# A nanobody against an AlpA family phage regulatory protein

A lone tryptophan lay amid the helical surface that this nanobody was modelled to cover, with leucines, a tyrosine and an arginine nearby. The target was an AlpA family phage regulatory protein from Parashewanella spongiae. Every structure and every verdict on binding below came from computation, not measurement.

Target sequence: MTMKQSAIIASMLKKQQPERLIRITEMTVLLGIHRSTLNRRVKRKQFPKPKVGANNRTLGWPVSVYNKWLKQASD

Starting nanobody: QVQLVESGGGLVQPGGRLRLSCAASGFISSIKLWQWYRQSPGTERELVAAIKRNRNMIDYGDSVKGRFTISRDNAKTTVYLEMNSLKPEDTATYYCSALEGLEKYWGRGTQVTVSS

Here is the predicted structure of the unmutated complex.
């Protein structure tokens, strides 16, 4: 396996790694708010939309999405 | 390590005013969100106010909106809570908190007592 092929395979494996999701319970602890308040802020676009699964079940927020929200200069 | 120290608590009559301060020290350049919480005995800790470092988001709990003002002084690395029209139900230990990504730092708290 050449050095170029090895780098390509490593990049593919990196893209396949699941990004950690912050579950709704963990997010409520971080932000200090009840789940209902967090849901309301998402509906009002005052907080980023989470990843959702089947039947609109909330899976959570990627850490990168949360960090982007923290650093955001404007709403 | 970030350390937070609250001050400015005390005893005040209903309708009174207090200003809380939270001084931060240590490696504080990565902190993006500052919060004030409060807790009375027998209750859960609740968020009172929050402010982002760049001041583009300021938030208040429903029970304090219009009466409390959060602000910050980046040069002094201090966050403030101006409390006006205080009520007995505002009696609690007030805690400063700061978020660096997923890391959450806490102060030790300062007592506010509103009583005639």

Residues were numbered sequentially along each chain, not by an antibody scheme. Each variant was built from the current lead, the best design up to that point, and compared with it.

## The helix around Trp69

The first variant changed the binder's Lys32 to Gln and Gly101 to Ser. Lys32, in CDR1, had rested against the target's Leu70 and Lys71, while the backbone of Gly101, in CDR3, hydrogen-bonded to Tyr66. The outcome was a predicted gain in binding, and the variant became the current lead. Both sets of contacts survived, and Ser101 added a hydrogen bond to the target's Asn67. That bond may have helped, as may removing a positive charge beside Lys71, but neither replacement was tested alone.

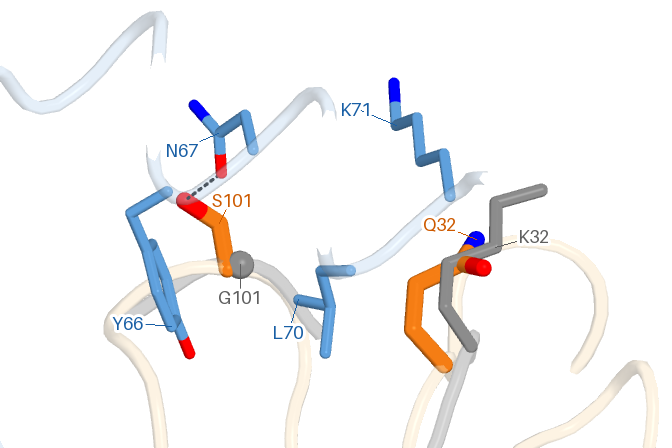
Gly101 to Ser and Lys32 to Gln beside the target's Tyr66, Asn67, Leu70 and Lys71, with old side chains gray, new ones orange and target residues blue. Dashes in these pictures mark polar contacts in a single prediction; the text counts only contacts that most of the models share.

Next came Lys52 to Tyr and Leu102 to Trp. Lys52, in CDR2, had lain against the target's Trp69 and Leu70 and hydrogen-bonded to the Trp69 backbone. Leu102, in CDR3, had sat among the target's Ile22, Leu30, Val63 and Tyr66. As a result of these replacements, predicted affinity decreased sharply. No reliable pose emerged, and either bulky ring might have crowded the interface.

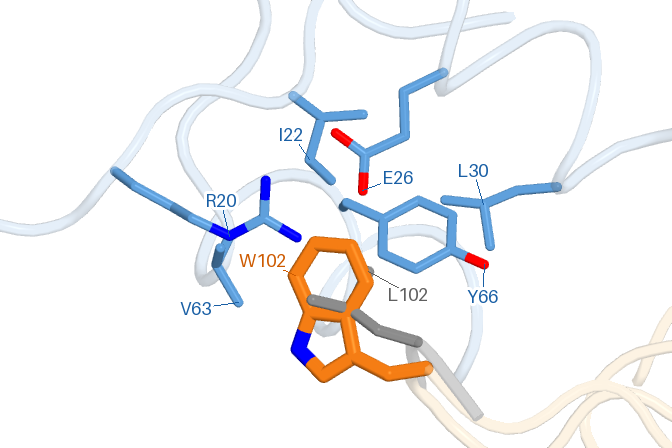
Leu102 to Trp, with the target's Ile22, Leu30, Val63 and Tyr66.

## The target's tail and the hydrophobic patch

Asn54 to Ser altered a CDR2 residue that touched the target's Ala73 and hydrogen-bonded to the backbone of Gln72. With this replacement, the binder's modelled hold was essentially unchanged, and the lead stood. Serine made the same contacts, suggesting that a smaller polar group served equally well.

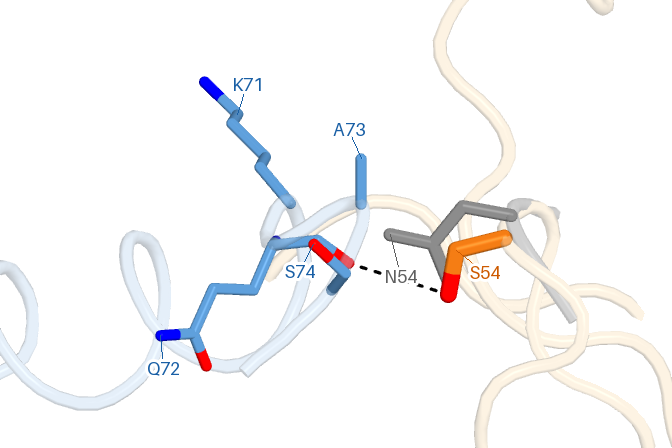
Asn54 to Ser, with the target's Gln72, Ala73 and Ser74.

Gln32 to Met was then paired with Leu102 to Tyr. The binder's glutamine had touched Leu70 and Lys71, and its leucine had occupied the hydrophobic patch around Val63. The outcome was a large predicted loss of binding. The complex could not be modelled with confidence. A ring at 102 was again a suspect, although the methionine could not be cleared.

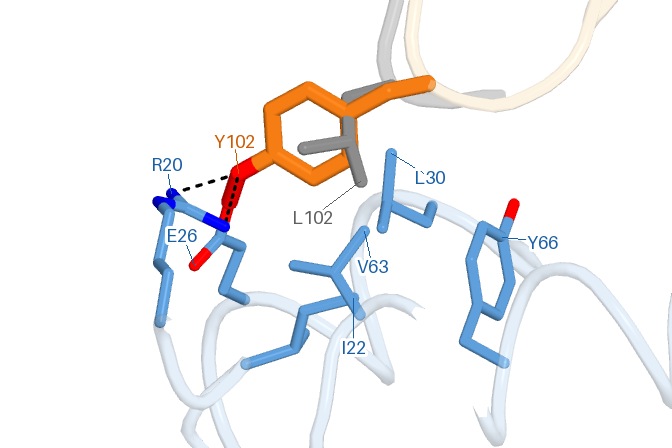
Leu102 to Tyr, with the target's Ile22, Leu30, Val63 and Tyr66.

Asn56 to Arg lengthened a CDR2 side chain that lay against the target's Ser74. Computed affinity held as a result, and the replacement was not kept. Arginine touched Ala73 instead, as though the target's tail could accommodate quite different polar neighbours.

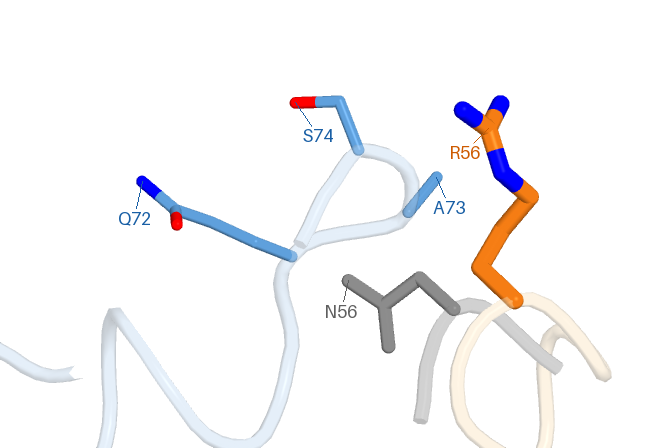
Asn56 to Arg, with the target's Gln72, Ala73 and Ser74.

Leu102 to Pro changed only the binder residue nestled among Ile22, Leu30, Val63 and Tyr66. With proline there, the predicted hold loosened greatly. No trustworthy pose was found. Proline reaches less far than leucine and restricts the backbone, so it may have both vacated the patch and distorted CDR3.

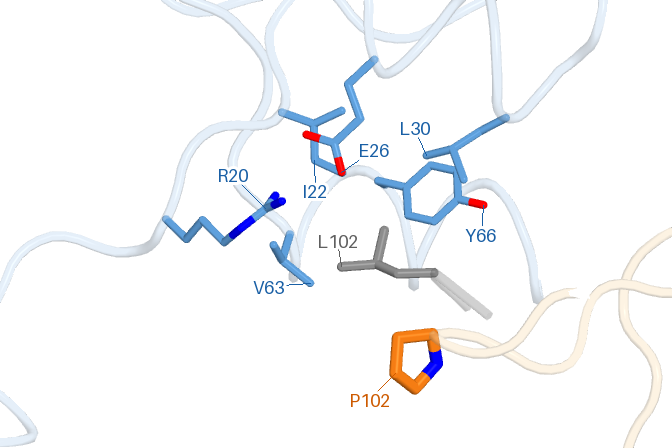
Leu102 to Pro, laid onto the earlier design's pose, with the target's Ile22, Leu30, Val63 and Tyr66.

## The surface around Leu30 and Leu31

Leu99 to Trp enlarged a CDR3 residue that rested on the target's Leu30. The outcome was a severe loss of predicted binding. The binder's placement became uncertain, plausibly because a space suited to leucine could not admit an indole ring.

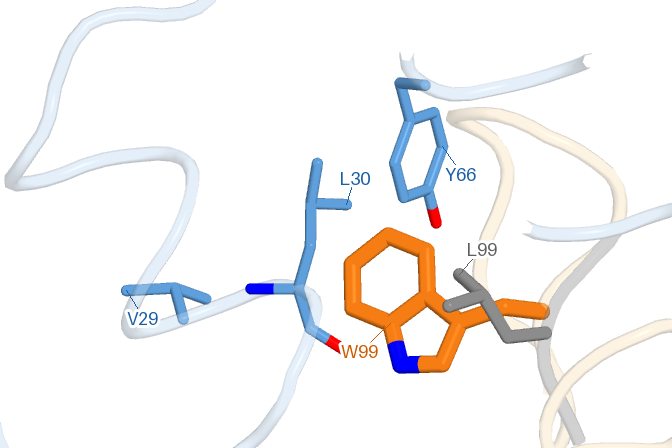
Leu99 to Trp, with the target's Val29, Leu30 and Tyr66.

Another variant combined Gln35 to Met with Arg55 to Thr. Gln35, in CDR1, had hydrogen-bonded to the backbone of the target's Leu31, whereas Arg55, in CDR2, only grazed Ser74. As a result of the pair, predicted affinity fell steeply. Met35 merely brushed Leu30 and Leu31, Thr55 made no lasting contact, and the binder's Leu102 lost touch with Ile22. A new hydrogen bond from framework Tyr37 to the target's Gly32 backbone did not compensate. Losing the glutamine amide seemed the likelier cause, since methionine cannot replace its bond.

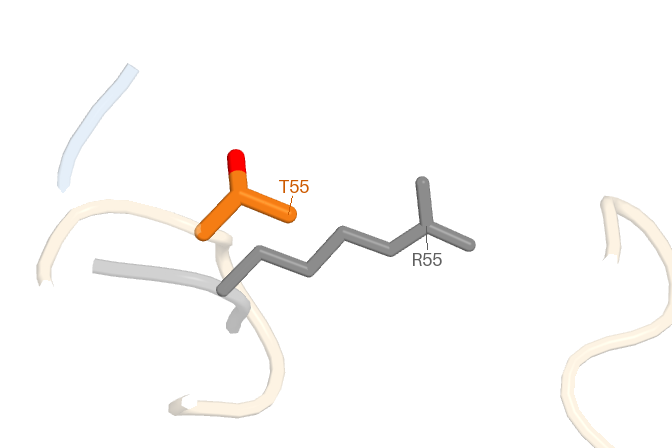
Arg55 to Thr, with no target residue close enough to be drawn.

## CDR2 and its neighbours

Asn54 to Ser returned, now with Arg55 to Gly. The asparagine had contacted the target's Gln72 and Ala73, and the arginine had skimmed Ser74. With both replacements, the modelled hold tightened, and this variant became the current lead. Ser54 kept only the Ala73 contact, Gly55 had no steady partner, and the binder's Asn56 gained a hydrogen bond to the Ser74 backbone. Because Ser54 alone had been neutral, the glycine was implicated, by itself or together with the serine. It may have let the loop turn more comfortably.

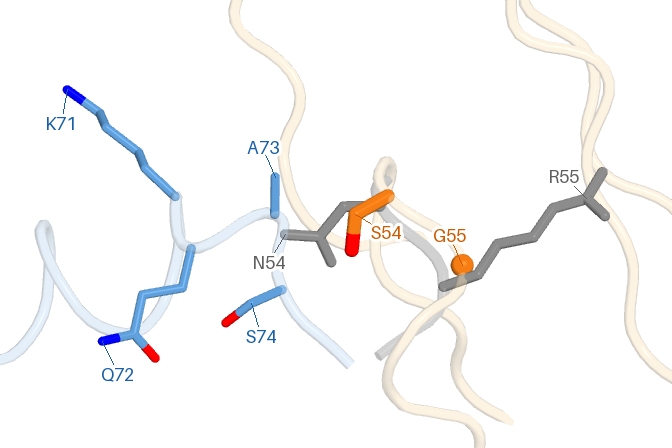
Asn54 to Ser and Arg55 to Gly, with the target's Gln72, Ala73 and Ser74.

Ile58 to Thr changed a CDR2 residue with no stable target contact. The outcome was no real change in predicted binding, so isoleucine stayed. Threonine found no partner either. The binder's contacts with Lys71, Ala73 and Ser74 thinned, suggesting that these edge interactions counted for little.

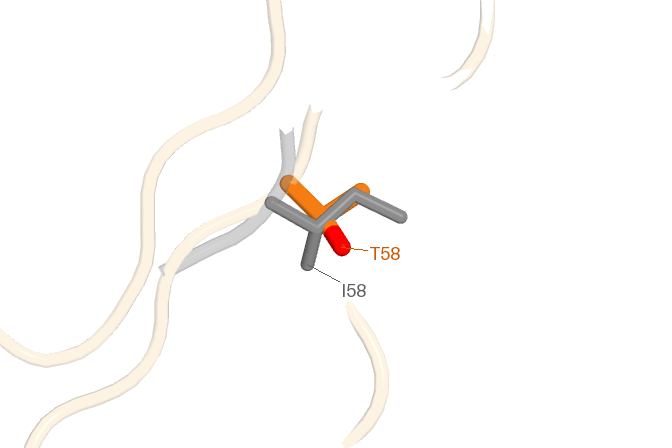
Ile58 to Thr, with no target residue near enough to be shown.

Leu33 to Met, in CDR1, accompanied Ser54 to Asp. The leucine had only glanced off the target's Leu31 and Leu70, and the serine had touched Ala73. Predicted affinity held after these replacements, and neither was retained. Met33 settled against Trp69 and Leu70, but Asp54 made only faint contact with the tail, and Asn56 lost its bond to Ser74. Small gains and losses may have cancelled.

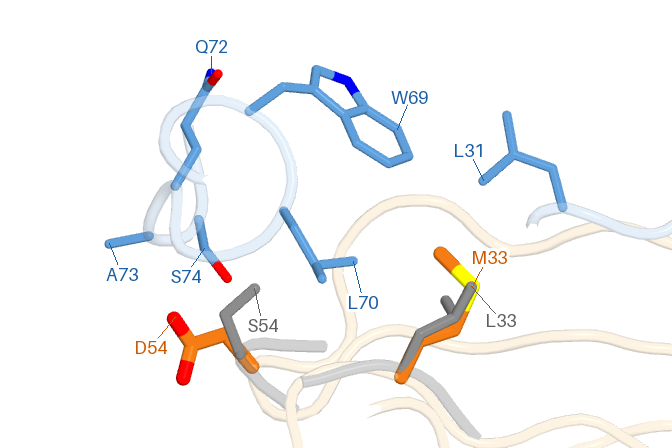
Ser54 to Asp and Leu33 to Met, with the target's Leu31, Trp69, Leu70, Gln72, Ala73 and Ser74.

## The flanks of Tyr66 and Trp69

In CDR3, Leu99 to Phe was joined by Ser101 to Arg. The leucine had touched the target's Leu30, and the serine had hydrogen-bonded to Tyr66 and Asn67. With this pair, the computed hold loosened drastically. No dependable pose remained. The ring at 99 recalled the earlier tryptophan, although an arginine near the target's Lys71 might also have been unfavorable.

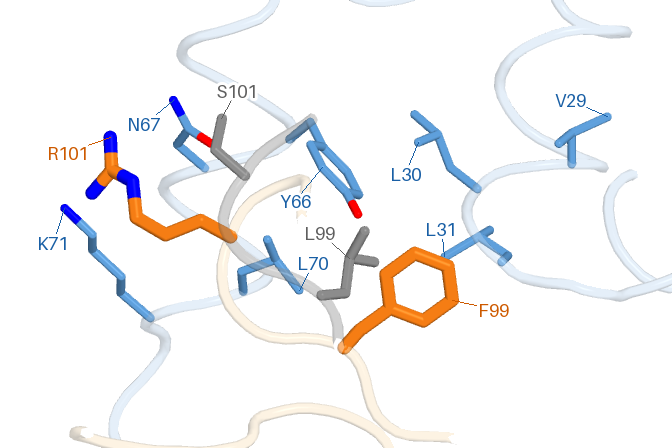
Ser101 to Arg and Leu99 to Phe, with the target's Leu30, Tyr66, Asn67 and Lys71.

Asn56 to Arg was next combined with Asp59 to Gly in CDR2. Asn56 had contacted the target's Ser74 and Asp75, and Asp59 had formed a salt bridge with Arg41. The outcome was no appreciable change in predicted binding, and the lead stood. Both new residues made only marginal contacts, while the binder's Ile58 took over from Met57 against Trp69. The salt bridge thus appeared dispensable in this setting.

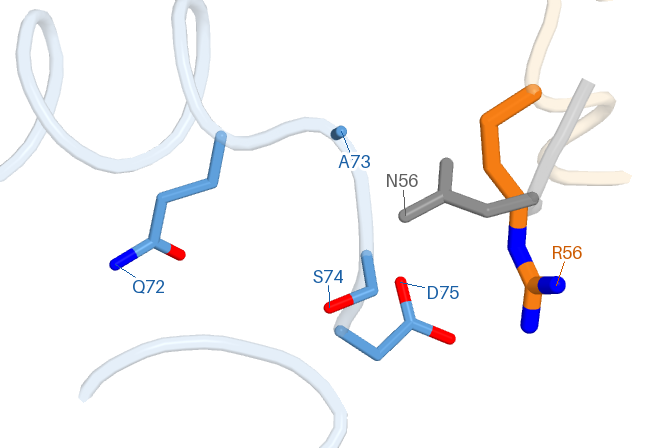
Asn56 to Arg, with the target's Ala73, Ser74 and Asp75.

Met57 to Ile altered the CDR2 residue lying against the target's Trp69. As a result of this replacement, predicted affinity increased, making the variant the current lead. Ile57 itself had no steady target contact. Instead, its neighbour Ile58 lay against Trp69 and hydrogen-bonded through its backbone to Arg41, and the binder's Leu33 met Leu70, although contacts with Lys71 and Ser74 were lost. The benefit was probably indirect, with the β-branched residue favoring a better seating of this stretch of chain.

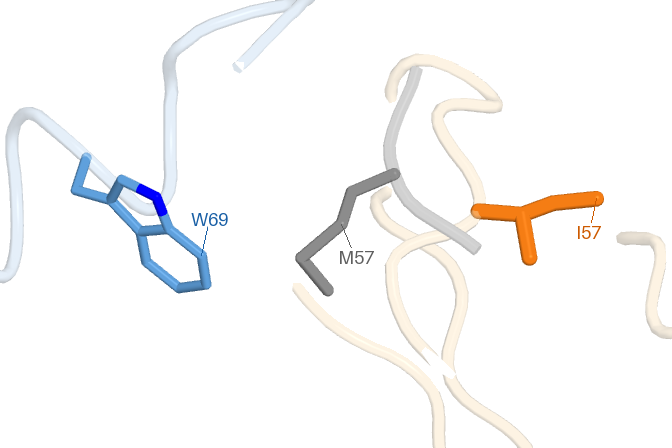
Met57 to Ile, with the target's Trp69.

## CDR3 at the hydrophobic patch

Ser101 to Met was tested with Leu102 to Tyr. Ser101 had bonded to the target's Tyr66 and Asn67, and Leu102 had touched Ile22, Val63 and Tyr66. With these replacements, the predicted hold loosened markedly. Met101 kept the backbone bond and lay against Tyr66 and Asn67, but lost the hydrogen bond to Asn67. Tyr102 reached Ile22 and Val63 but not Tyr66. A poorly fitting ring at 102 would agree with the earlier variants, though the two effects were not separated.

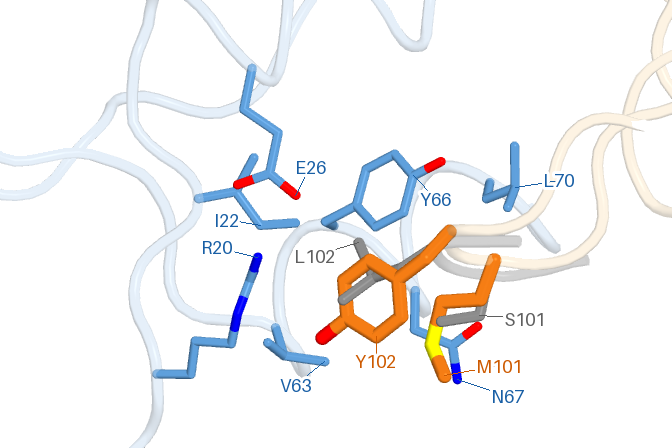
Leu102 to Tyr and Ser101 to Met, with the target's Ile22, Val63, Tyr66 and Asn67.

Leu99 to Ile and Ser101 to Tyr changed the binder's contact with Leu30 and its hydrogen-bonding partner for Tyr66 and Asn67. The outcome was no real change in modelled binding, and neither was adopted. Ile99 still touched Leu30, while Tyr101 preserved the backbone bond and lay along Asn67 and Lys71. Position 101 therefore had room for a large side chain, whose packing perhaps offset the lost bond to Asn67.

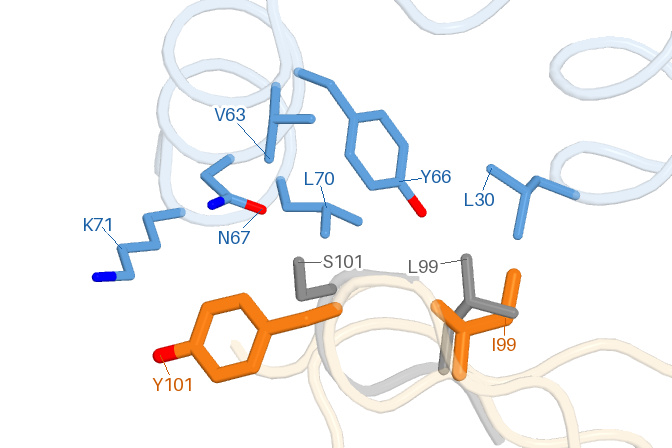
Ser101 to Tyr and Leu99 to Ile, with the target's Leu30, Tyr66, Asn67 and Lys71.

Leu102 to Glu introduced a charge where leucine had met the target's Ile22, Val63 and Tyr66. As a result, predicted affinity held, and the lead was unchanged. Glutamate still touched Ile22 and Val63 and formed a salt bridge with the target's Arg20. Its methylene groups apparently supplied some of leucine's packing while the carboxylate found a partner at the patch's edge.

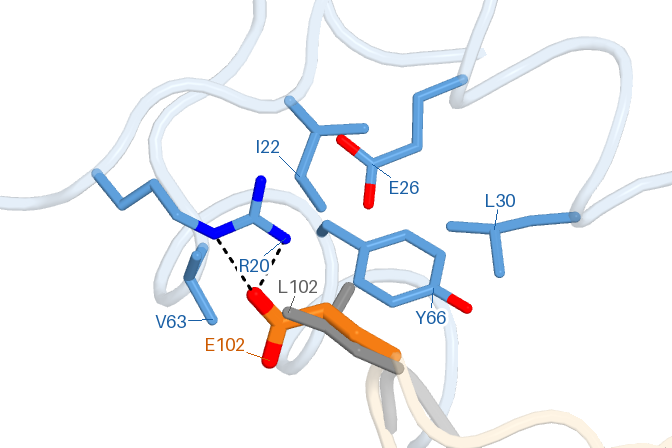
Leu102 to Glu, with the target's Arg20, Ile22, Val63 and Tyr66.

## Bonds to the target's backbone

Gln35 to Ile was paired with Ile58 to Glu. Gln35 had hydrogen-bonded to the backbones of the target's Leu30 and Leu31, while Ile58 had contacted Arg41 and Trp69. With this pair, the expected hold loosened greatly. Glu58 stayed against Trp69 and exchanged the backbone bond to Arg41 for a salt bridge, but Ile35 scarcely reached either leucine, and nearby framework contacts shifted. As with methionine, the missing amide at 35 was the likelier, though unproven, cause.

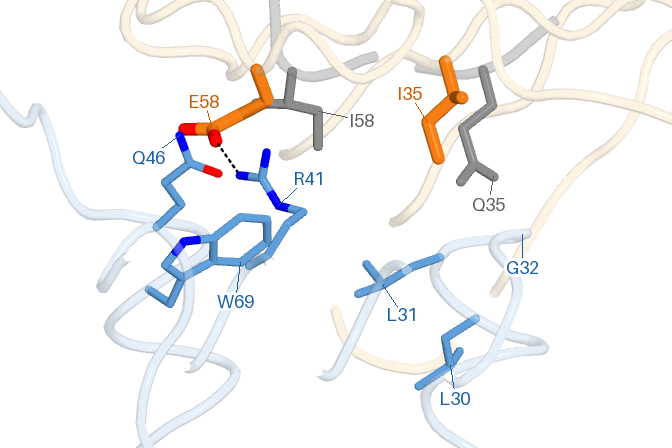
Ile58 to Glu and Gln35 to Ile, with the target's Leu30, Leu31, Arg41 and Trp69.

Lys52 to Gly and Leu102 to Ala shortened two binder side chains. Lys52 had lain against Trp69 and Leu70 and bonded to the backbones of Trp69 and Gln72, while Leu102 had covered Ile22, Val63 and Tyr66. The outcome was a large loss of predicted binding. No credible pose was obtained, and either truncation could have removed necessary contacts.

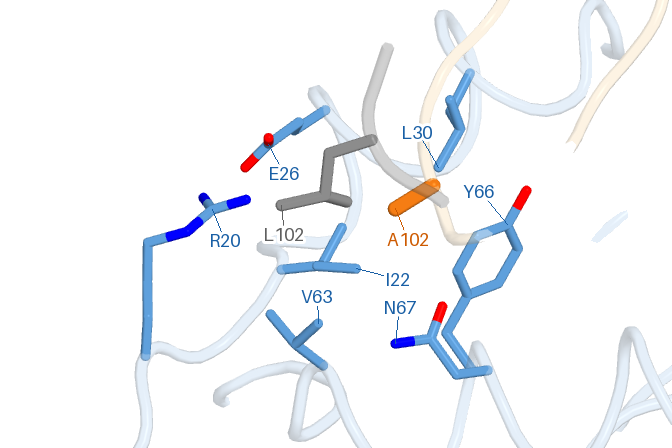
Leu102 to Ala, with the target's Ile22, Leu30, Val63 and Tyr66.

## What the target favored

The best design overall carried Lys32 to Gln, Asn54 to Ser, Arg55 to Gly, Met57 to Ile and Gly101 to Ser. It was predicted to bind far better than the starting nanobody, with a confidently modelled interface.

Final nanobody: QVQLVESGGGLVQPGGRLRLSCAASGFISSIQLWQWYRQSPGTERELVAAIKRSGNIIDYGDSVKGRFTISRDNAKTTVYLEMNSLKPEDTATYYCSALESLEKYWGRGTQVTVSS

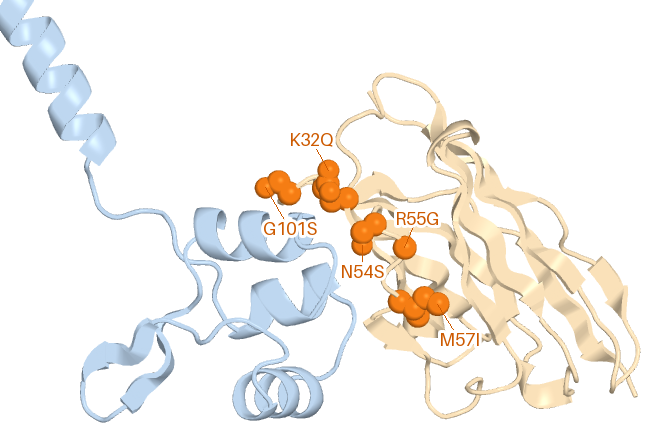
The whole final complex, with the target pale blue, the binder pale orange and side chains that differ from the start as orange spheres.

The predictions favored medium-sized side chains without rings at two CDR3 positions: leucine or isoleucine at 99 against the target's Leu30, and leucine at 102 against Ile22, Val63 and Tyr66, with glutamate a comparable alternative that reached Arg20. They also favored keeping the binder's Gln35 and Lys52, which hydrogen-bonded to the target's backbone near Leu31 and Trp69, although both were only ever replaced alongside another residue.

Around these positions, the preferred design combined Gln32 beside the target's Leu70, Ser101 bonded to Tyr66 and Asn67, and a CDR2 with Gly55 and Ile57 in which Ile58 met Trp69 and Arg41. Binder positions 54 and 56, facing the tail, tolerated varied polar residues, and the Asp59 salt bridge appeared optional. The predictions argued against aromatic rings at 99 or 102 and proline at 102, and, less certainly, against alanine at 102, hydrophobic replacements of Gln35, and tyrosine or glycine in place of Lys52.